# Mutating a minibinder against a Zn-ribbon OB-fold protein

The target is a bacterial Zn-ribbon domain-containing OB-fold protein.

Target sequence: MGSQFLIGLRDKKKIMGMRCPTCNRVYVPARSACKDCFGQLSEWVEVSDKGTLLTYTICNQPNRVQPTALPIVYGIIQLDGADTGFVHMLGEVEPEQLRIGMRVQAVFKEKRDASILDIKYFKPLA

Starting binder sequence: GLLERMRRVAARFREQVERRGPDSSLIIKLPEDPAYSEEQRLFMMVRLVLAAAFGRIVGPDDVTERDVREALDALEEVIANN

Predicted complex (target, then binder):
């Protein structure tokens, strides 16, 4: 994950992607080469902190890697302005509220250290 | 091959979740929109399993054969223990 992406989270509470100038795909998380045309990517663009939940998982068993508050919910989220989805935790949501296609928005940590966890989780938008 | 194993394990997992319902230790909901191919759905499943079982975040273009095998092994453990 590129350092400018992580610094954008820490310093600006902004989610950045990289745009392919040839095919106009916007990659989040950022990457250095276009998957489709293989050209080098150098243009940073801001994407929305709001997006659409493409798929999700509900974990009802604790694991030793994650905080123990159950259920643990991960989703694949496609942010408005991005052409890729990325995996992140969801929060402030009950399992019964989860629907594929629901709108979500990022909740940023107050104190941030330039890590993907600077986004605390995504919560329901409506 | 590996894709065939993905299909078989996903089918067994889906069947188990249908039997157990909300008591399932792991529930995965994949999109039914026909714009997504079966293969796309299976790779979404793998990425979610890696996050849920191992805390590992893997991008859409970064899933390796080893990642798939690890995710399928984890799903088979869930199936066996439920």
């Amino acid at each position: 994950m590129g350092s400018q992406f992580l610094i954008g989270l820490r310093d600006k509470k902004k989610i950045m992607g990289m745009r392919c100038p040839t095919c106009n795909r916007v990659y989040v998380p950022a990457r250095s080469a276009c998957k489709d045309c293989f050209g080098q990517l150098s243009e940073w663009v801001e994407v929305s902190d709001k997006g659409t939940l493409l798929t999700y998982t509900i974990c009802n068993q604790p694991n030793r890697v994650q905080p123990t508050a159950l259920p643990i919910v991960y989703g694949i989220i496609q942010l408005d302005g991005a052409d890729t989805g990325f995996v992140h935790m969801l929060g402030e949501v009950e399992p019964e509220q989860l629907r594929i296609g629901m709108r979500v928005q990022a909740v940023f940590k107050e104190k941030r250290d330039a890590s993907i966890l600077d986004i605390k989780y995504f919560k329901p938008l409506a | 091959g590996l894709l065939e194993r993905m299909r078989r394990v996903a089918a067994r997992f889906r069947e188990q979740v249908e039997r157990r319902g909300p008591d399932s230790s792991l529930i995965i909901k994949l999109p039914e929109d026909p714009a997504y191919s079966e293969e796309q759905r299976l790779f979404m499943m793998v990425r979610l399993v890696l996050a849920a079982a191992f805390g590992r975040i893997v991008g859409p273009d970064d899933v390796t054969e080893r990642d798939v095998r690890e995710a399928l092994d984890a799903l088979e453990e869930v199936i066996a223990n439920n």

Every structure and every effect described here comes from computational prediction, not measurement.

## The binder's strand, second helix and neighbouring positions

Variant 1 makes four mutations in the starting binder: p.Ile27Arg, p.Ile28Leu, p.Pro31Gly and p.Gly55Phe. The backbone of binder Ile27 hydrogen-bonds to target Thr57 and Ile58. The others only graze the target: Ile28 at Tyr56 and Thr57, Pro31 at Leu54, Thr55 and Ile100, and Gly55 at Gln66. The variant ranks far worse, so the start remains the running best. No reliable bound arrangement is predicted, leaving no contacts from which to identify a cause.

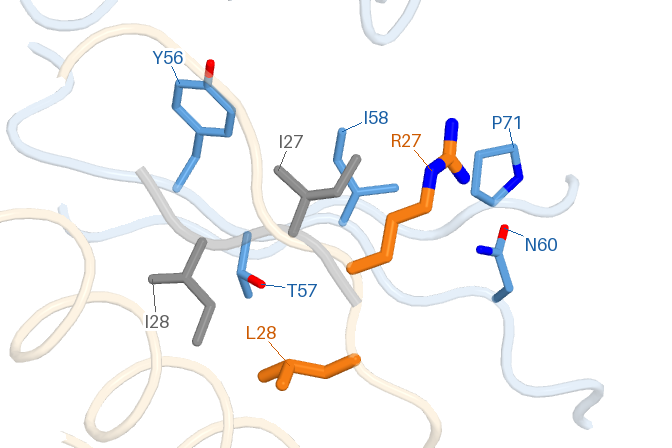
Binder p.Ile27Arg and p.Ile28Leu near target Tyr56, Thr57 and Ile58, with old side chains gray, new ones orange and target residues blue. The close-ups each come from a single predicted structure, whose polar contacts are dashed; the text follows the consensus of the predictions, so the two can differ.

Variant 2 is p.Ala53Leu, in the second helix, where the alanine just reaches target Asn63. Predicted affinity increases, and this becomes the running best. Binder Leu53 rests against target Gln61, which also gains a hydrogen bond from binder Ser25. The longer side chain probably covers surface that alanine cannot reach.

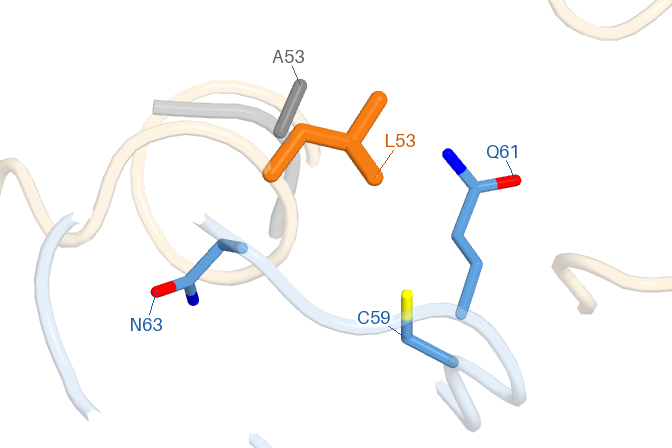
Binder p.Ala53Leu with target Cys59, Gln61 and Asn63.

Variant 3, p.Asn81Arg, changes a third-helix residue with no lasting target contact. The ranking is about the same, and the mutation is dropped. The arginine only brushes target Gln61, apparently too little to matter.

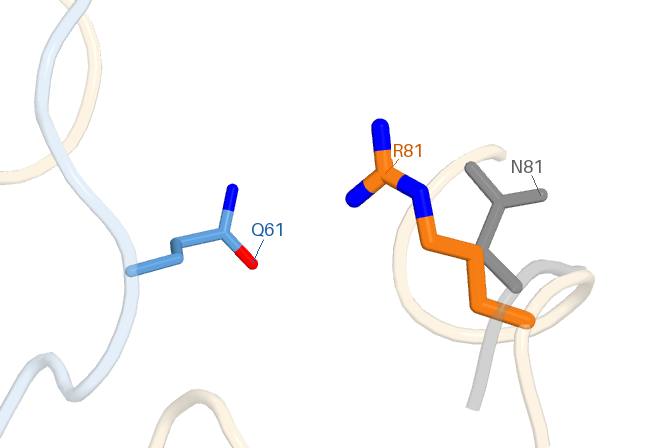
Binder p.Asn81Arg beside target Gln61.

Variant 4 combines p.Pro31Leu and p.Met44Gly. In the running best, the loop proline lies against target Thr55, and the second-helix methionine against target Thr55 and Ile76. Predicted affinity decreases sharply, and neither mutation is kept. The binder can no longer be placed with confidence. Glycine removes a hydrophobic side chain and tends to weaken helices, while losing proline may loosen the loop; either could contribute.

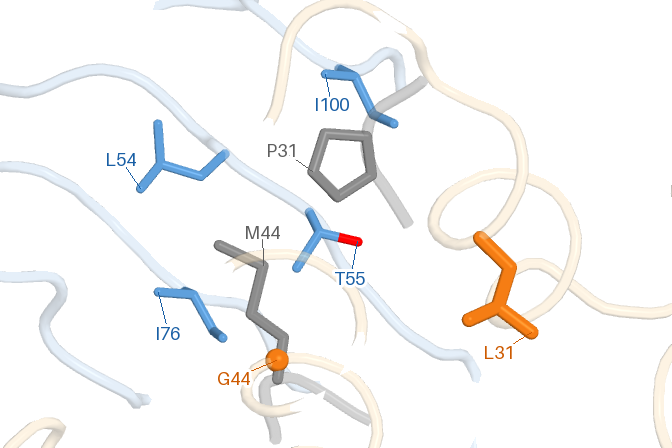
Binder p.Met44Gly and p.Pro31Leu with target Leu54, Thr55, Ile76 and Ile100.

Variant 5, p.Tyr36Phe, removes the hydroxyl from a loop residue that skims target Leu54. It ranks level with the running best and is set aside. The phenylalanine has no persistent target contact, suggesting that the original touch contributes little.

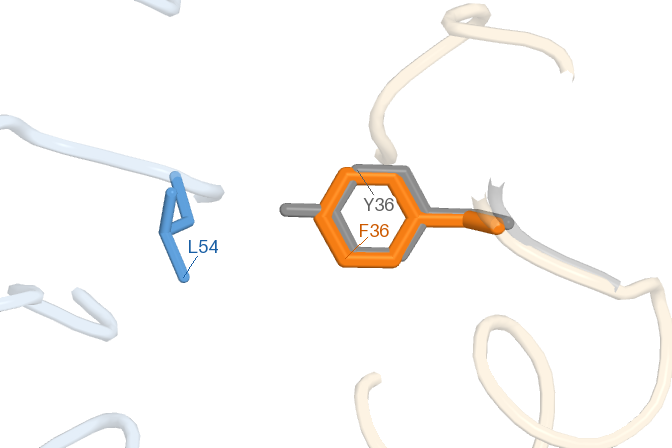
Binder p.Tyr36Phe near target Leu54.

## The helix face and the loop that follows it

Variant 6 carries p.Lys29Gln, p.Arg47Met, p.Leu48Phe and p.Ala51Arg. Binder Lys29 pairs backbones with target Tyr56, and binder Arg47 hydrogen-bonds to the backbone of target Gly85 while contacting Val87. Binder Leu48 nestles among target Thr55 to Thr57 and Tyr74 to Ile76, and binder Ala51 meets that same Tyr74.

The combination ranks far worse and is discarded. The glutamine preserves the backbone pairing, and the phenylalanine keeps the leucine's neighbours. The methionine contacts target Ile76 and Val87 but loses the hydrogen bond. Binder Arg51 reaches target Val87, which binder Ile57 no longer contacts. The lost bond and crowding along the helix are both plausible causes.

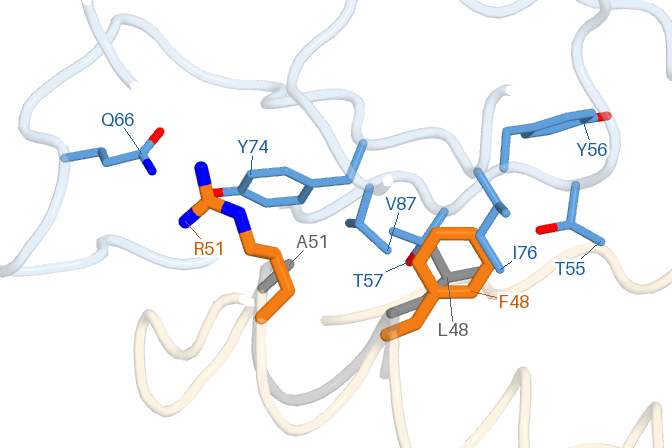
Binder p.Leu48Phe and p.Ala51Arg with target Thr55, Tyr56, Thr57, Tyr74, Ile76 and Val87.

Variant 7 pairs p.Ala52Glu with p.Gly55Ala. Binder Ala52 makes a backbone hydrogen bond to target Asn63, while binder Gly55, just past the helix, lightly touches target Asn63 and Tyr74. A large decrease in predicted affinity leaves the running best unchanged.

The glutamate hydrogen-bonds to target Thr57 and presses against Cys59, Ile72 and Tyr74, the last of which the new alanine also meets. The binder shifts, gaining first-helix-side contacts through its Val17 and Arg20 but losing hydrogen bonds from its Ser24, Ser25 and Ile27. A charged side chain in a tight space may be pushing it out of position.

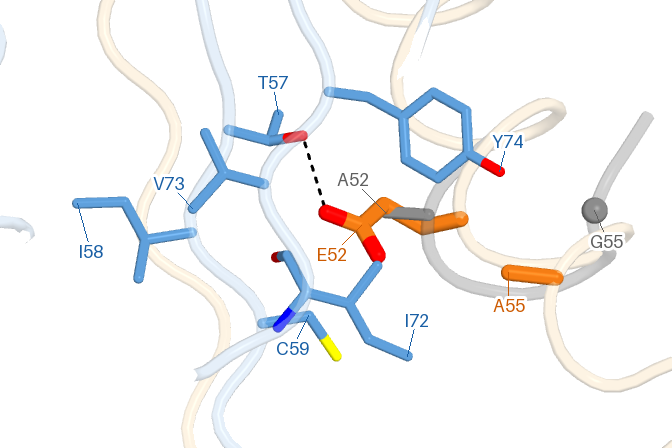
Binder p.Ala52Glu and p.Gly55Ala with target Thr57, Cys59, Ile72 and Tyr74.

Variant 8 introduces p.Gln16Met, p.Asp23Pro, p.Ile57Leu and p.Val58Pro. The first two positions have no regular target partner. Binder Ile57 contacts target Val87 and Ile116, and binder Val58 grazes that valine. Predicted affinity is essentially unchanged, and the set is not kept. Binder Leu57 trades target Ile116 for Tyr74, while gains and losses elsewhere may offset one another.

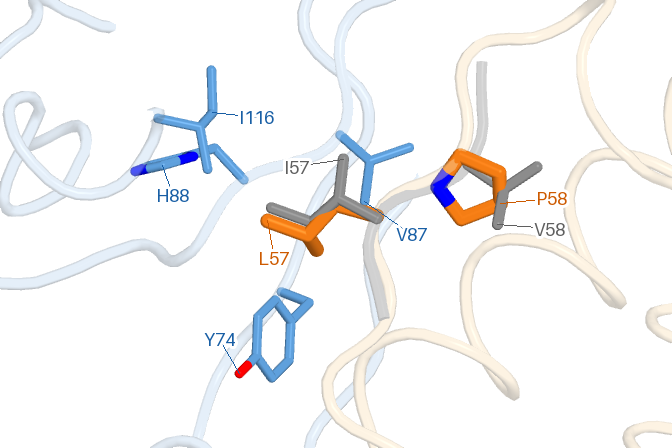
Binder p.Ile57Leu and p.Val58Pro with target Tyr74, Val87, His88 and Ile116.

Variant 9 makes four conservative mutations: p.Met44Ile, p.Arg47Lys, p.Phe54Leu and p.Val58Ile. The methionine contacts target Thr55 and Ile76, and the arginine engages target Gly85 and Val87. The phenylalanine skims target Asn63 and Val65, and the valine skims target Val87.

This variant ranks worse and is dropped. Binder Ile44 retains the methionine's partners, but Lys47 loses the hydrogen bond to target Gly85, and binder Leu48 loses its packing against target Tyr56 and Ile76. Lysine may lack the reach and bonding geometry of arginine, although that mutation is not isolated.

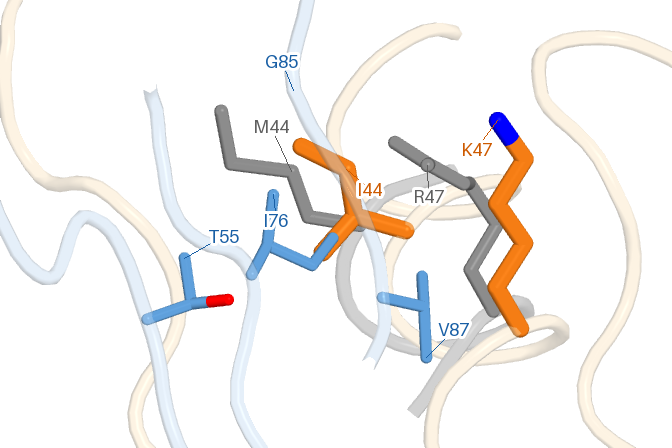
Binder p.Met44Ile and p.Arg47Lys with target Thr55, Ile76, Gly85 and Val87.

## Strand side chains and the interface rim

Variant 10 tests p.Ile27Arg alone, at the strand position whose backbone bonds to target Thr57 and Ile58. The ranking holds steady, and isoleucine stays. Arginine keeps those bonds and lies against target Ile58, as suits a position that works mainly through its backbone. This mutation alone is therefore unlikely to explain variant 1.

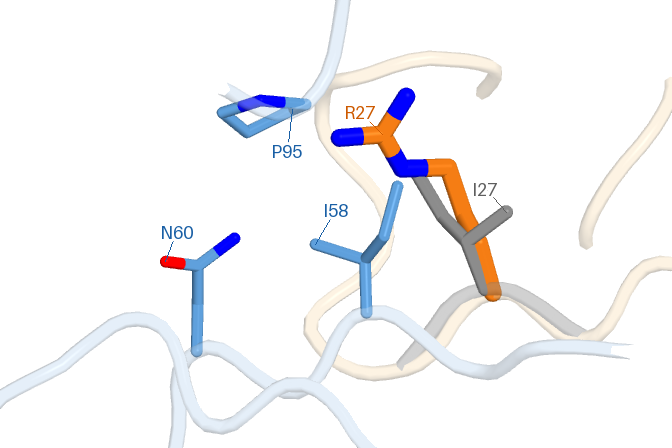
Binder p.Ile27Arg with target Ile58, Asn60 and Pro95.

Variant 11 joins p.Gln16Met to p.Leu26Met. The first-helix glutamine has no stable target contact, while the strand leucine sits against target Cys59. The pair ranks better and enters the running best. Binder Met26 keeps the cysteine contact, and Met16 finds no partner. Binder Ile57 gains target Tyr74, but binder Ser24 loses its bond to target Asn60, and binder Leu53 its packing against target Gln61. A flexible methionine may fit the cysteine more comfortably, though the contacts do not clearly explain the gain.

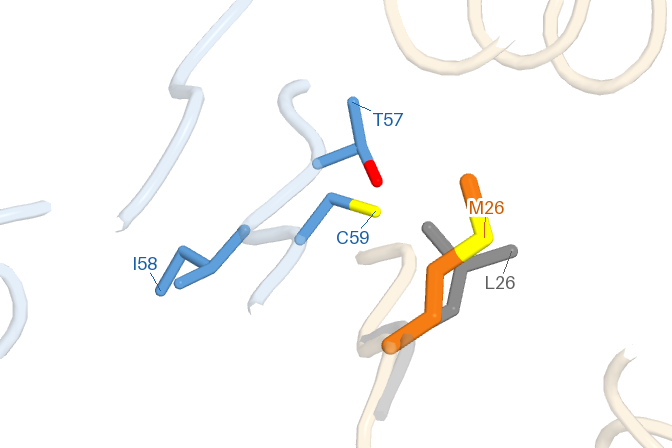
Binder p.Leu26Met with target Thr57, Ile58 and Cys59.

Variant 12 contains p.Phe43Arg and p.Arg69Glu, in the second and third helices, at positions without sustained target contact. Predicted affinity stays about the same, and neither is retained. The new residues do not engage the target either, which probably explains the tolerance.

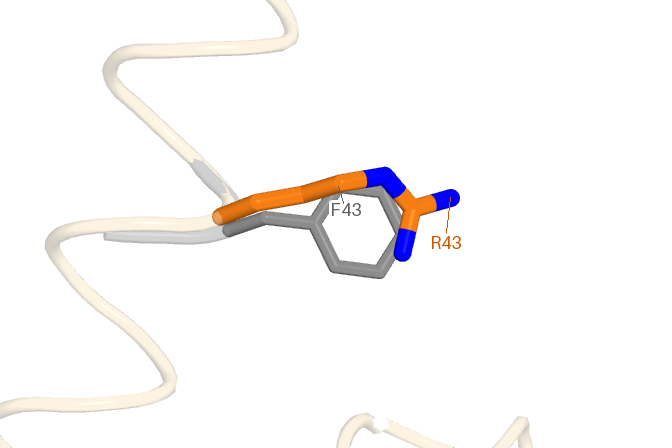
Binder p.Phe43Arg, with no target residue close enough to draw.

Variant 13 repeats p.Asn81Arg on the current running best, where the asparagine still lacks a target partner. Again the ranking hardly moves, and the mutation is left out. As before, arginine makes only glancing contact with target Gln61.

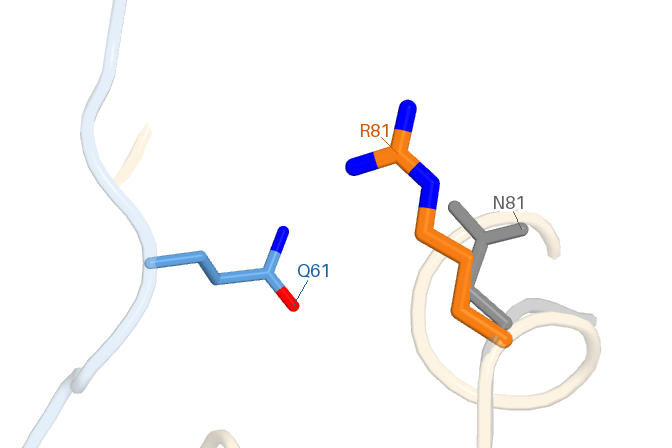
Binder p.Asn81Arg near target Gln61.

Variant 14, p.Ser24Ala, alters a loop residue that now only brushes target Asn60. It ranks alongside the running best and is not adopted. Alanine loses that faint contact, and binder Ile27 settles against target Ile58. The serine hydroxyl appears dispensable.

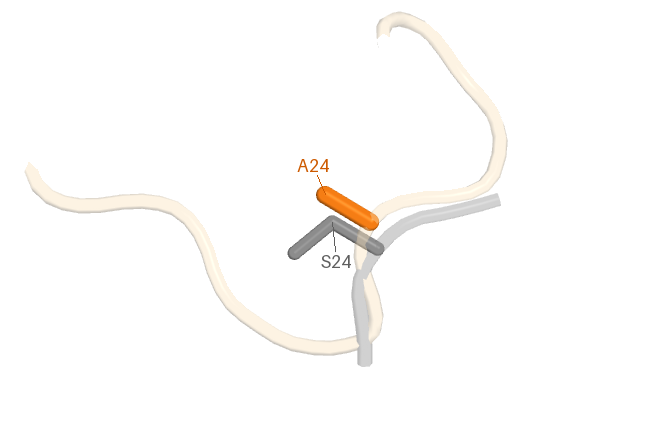
Binder p.Ser24Ala, with no target residue near enough to show.

## The charged edge, central pocket and flanking loops

Variant 15 is p.Asp61Asn, at a loop aspartate that forms salt bridges with target Arg31 and Lys35. There is no appreciable change in predicted affinity, so aspartate remains. Asparagine loses the salt bridges but still touches both residues. The charge pairing seems to add little, perhaps because water competes for these groups.

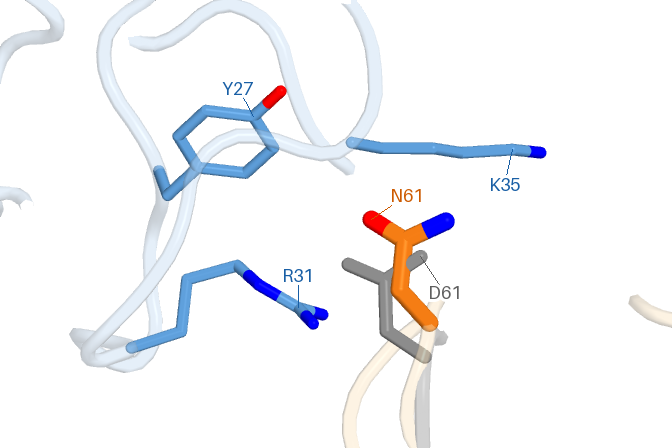
Binder p.Asp61Asn with target Tyr27, Arg31 and Lys35.

Variant 16, p.Ala51Ser, adds a hydroxyl where the second helix meets target Tyr74. It ranks about equal and is not carried forward. Serine keeps the tyrosine contact, although binder Ile57 loses its own. Similar size probably lets serine stand in for alanine.

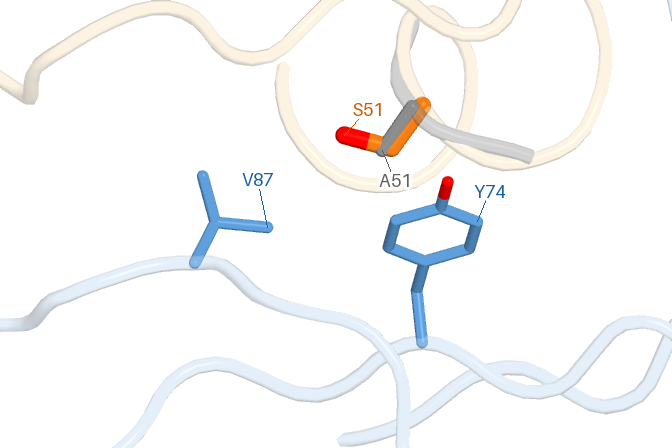
Binder p.Ala51Ser with target Tyr74 and Val87.

Variant 17 combines p.Lys29Leu and p.Ala52Lys. The backbone of binder Lys29 bonds to target Thr55 and Tyr56, while binder Ala52 lightly touches target Thr57, Cys59, Asn63, Ile72 and Tyr74. Predicted affinity decreases steeply, and the running best stands.

Binder Lys52 hydrogen-bonds to target Thr57 and the Ile58 backbone, but binder Leu29 loses the backbone bonds and Met26 leaves target Cys59. As in variant 7, a long, charged residue at binder position 52 gains contacts while the strand region loses them. Because the two charges are opposite, bulk or charge burial is a likelier problem than sign, though both variants carry a second mutation.

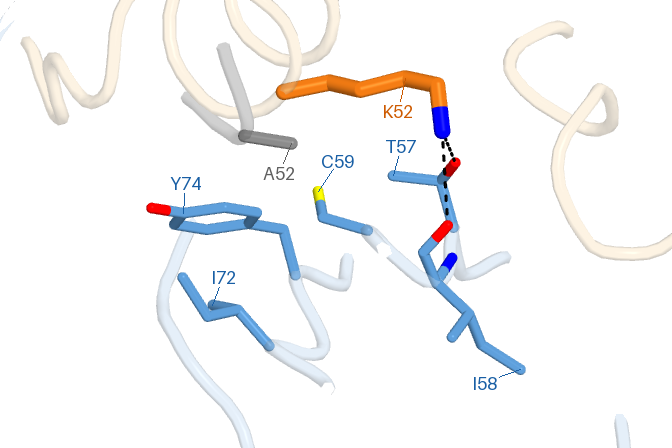
Binder p.Ala52Lys with target Thr57, Ile58, Cys59, Ile72 and Tyr74.

Variant 18 brings together p.Leu48Tyr and p.Asp61Tyr. The leucine fills the pocket formed by target Thr55 to Thr57 and Tyr74 to Ile76, and the aspartate pairs with target Arg31 and Lys35. The variant ranks far worse and is abandoned.

Binder Tyr48 adds hydrogen bonds to target Thr55, Tyr56 and Ile76, yet target Thr55 loses its bond from binder Lys29 and its contact with binder Met44. Binder Tyr61 keeps its neighbours and adds target Tyr27, without salt bridges. Since variant 15 tolerates losing those bridges, an oversized ring in the pocket is a reasonable suspect, consistent with variant 6.

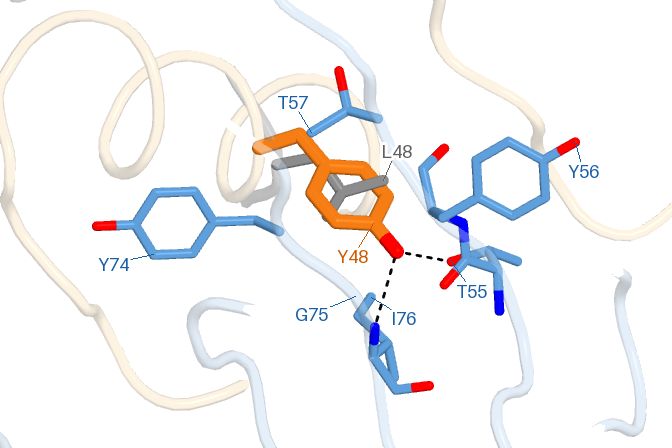
Binder p.Leu48Tyr among target Thr55, Tyr56, Thr57, Tyr74, Gly75 and Ile76.

Variant 19 carries p.Glu15Arg, p.Ser24Ala, p.Leu30Lys and p.Ile57Leu. The first-helix glutamate has no consistent target contact. In the loops, the serine grazes target Asn60, the leucine skims target Thr55 and Ile100, and the isoleucine contacts target Tyr74, Val87 and Ile116. Predicted affinity increases, and all four join the running best.

Binder Arg15 and Ala24 have no steady partners, Lys30 keeps the same light touches, and Leu57 retains target Tyr74 and Ile116. Binder Ile27, Pro31 and Glu32 gain packing against target Ile58, Thr55 and Ile100, respectively. Binder Met44 leaves target Thr55, and the salt bridge to target Lys35 disappears. The strand and its following loop may sit more snugly, but no single mutation can be credited.

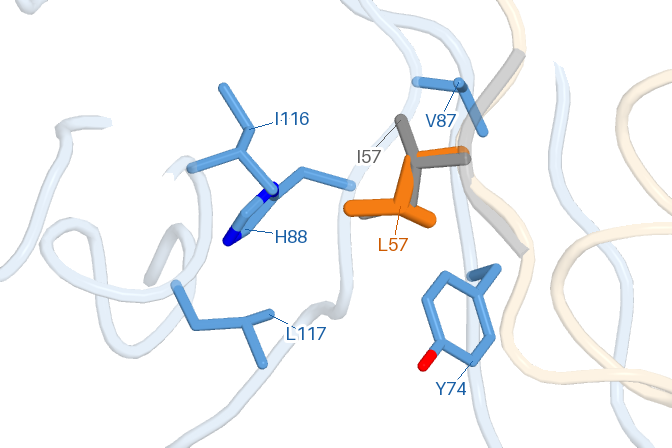
Binder p.Ile57Leu with target Tyr74, Val87, His88, Ile116 and Leu117.

## The whole interface

Variant 19 is the overall best, ranking far better than the start with a confidently predicted interface. It carries p.Glu15Arg, p.Gln16Met, p.Ser24Ala, p.Leu26Met, p.Leu30Lys, p.Ala53Leu and p.Ile57Leu.

Final binder sequence: GLLERMRRVAARFRRMVERRGPDASMIIKKPEDPAYSEEQRLFMMVRLVLAALFGRLVGPDDVTERDVREALDALEEVIANN

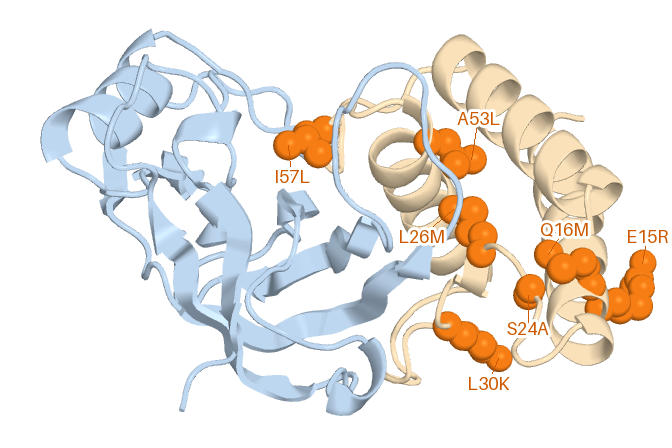
The final complex, with the target pale blue, the binder pale orange and side chains that differ from the start as orange spheres.

The predictions favor a binder whose backbone, at positions 25, 27 and 29, hydrogen-bonds along target Thr55 to Asn60. Binder position 27 accepts isoleucine or arginine, while position 26 offers a hydrophobic side chain, methionine in the best design, to target Cys59.

On the binder's second helix, they favor keeping Leu48 in the pocket between the target's strands, Met44 against target Ile76, and Arg47 bonded to the backbone of target Gly85. Small residues suit binder positions 51 and 52. Leucine at 53 is the only mutation that improves the ranking when tested alone. In the following loop, the favored designs keep Gly55 and place an aliphatic residue at 57 near target Tyr74 and Ile116, while the charge at binder position 61 appears optional.

The predictions argue against aromatic rings at binder position 48, long charged residues at 52, glycine at 44, and replacing Pro31 or Arg47, although each warning rests on combined mutations. Above all, they favor preserving the backbone pairing and the close fit of the helix over adding side-chain hydrogen bonds at their expense.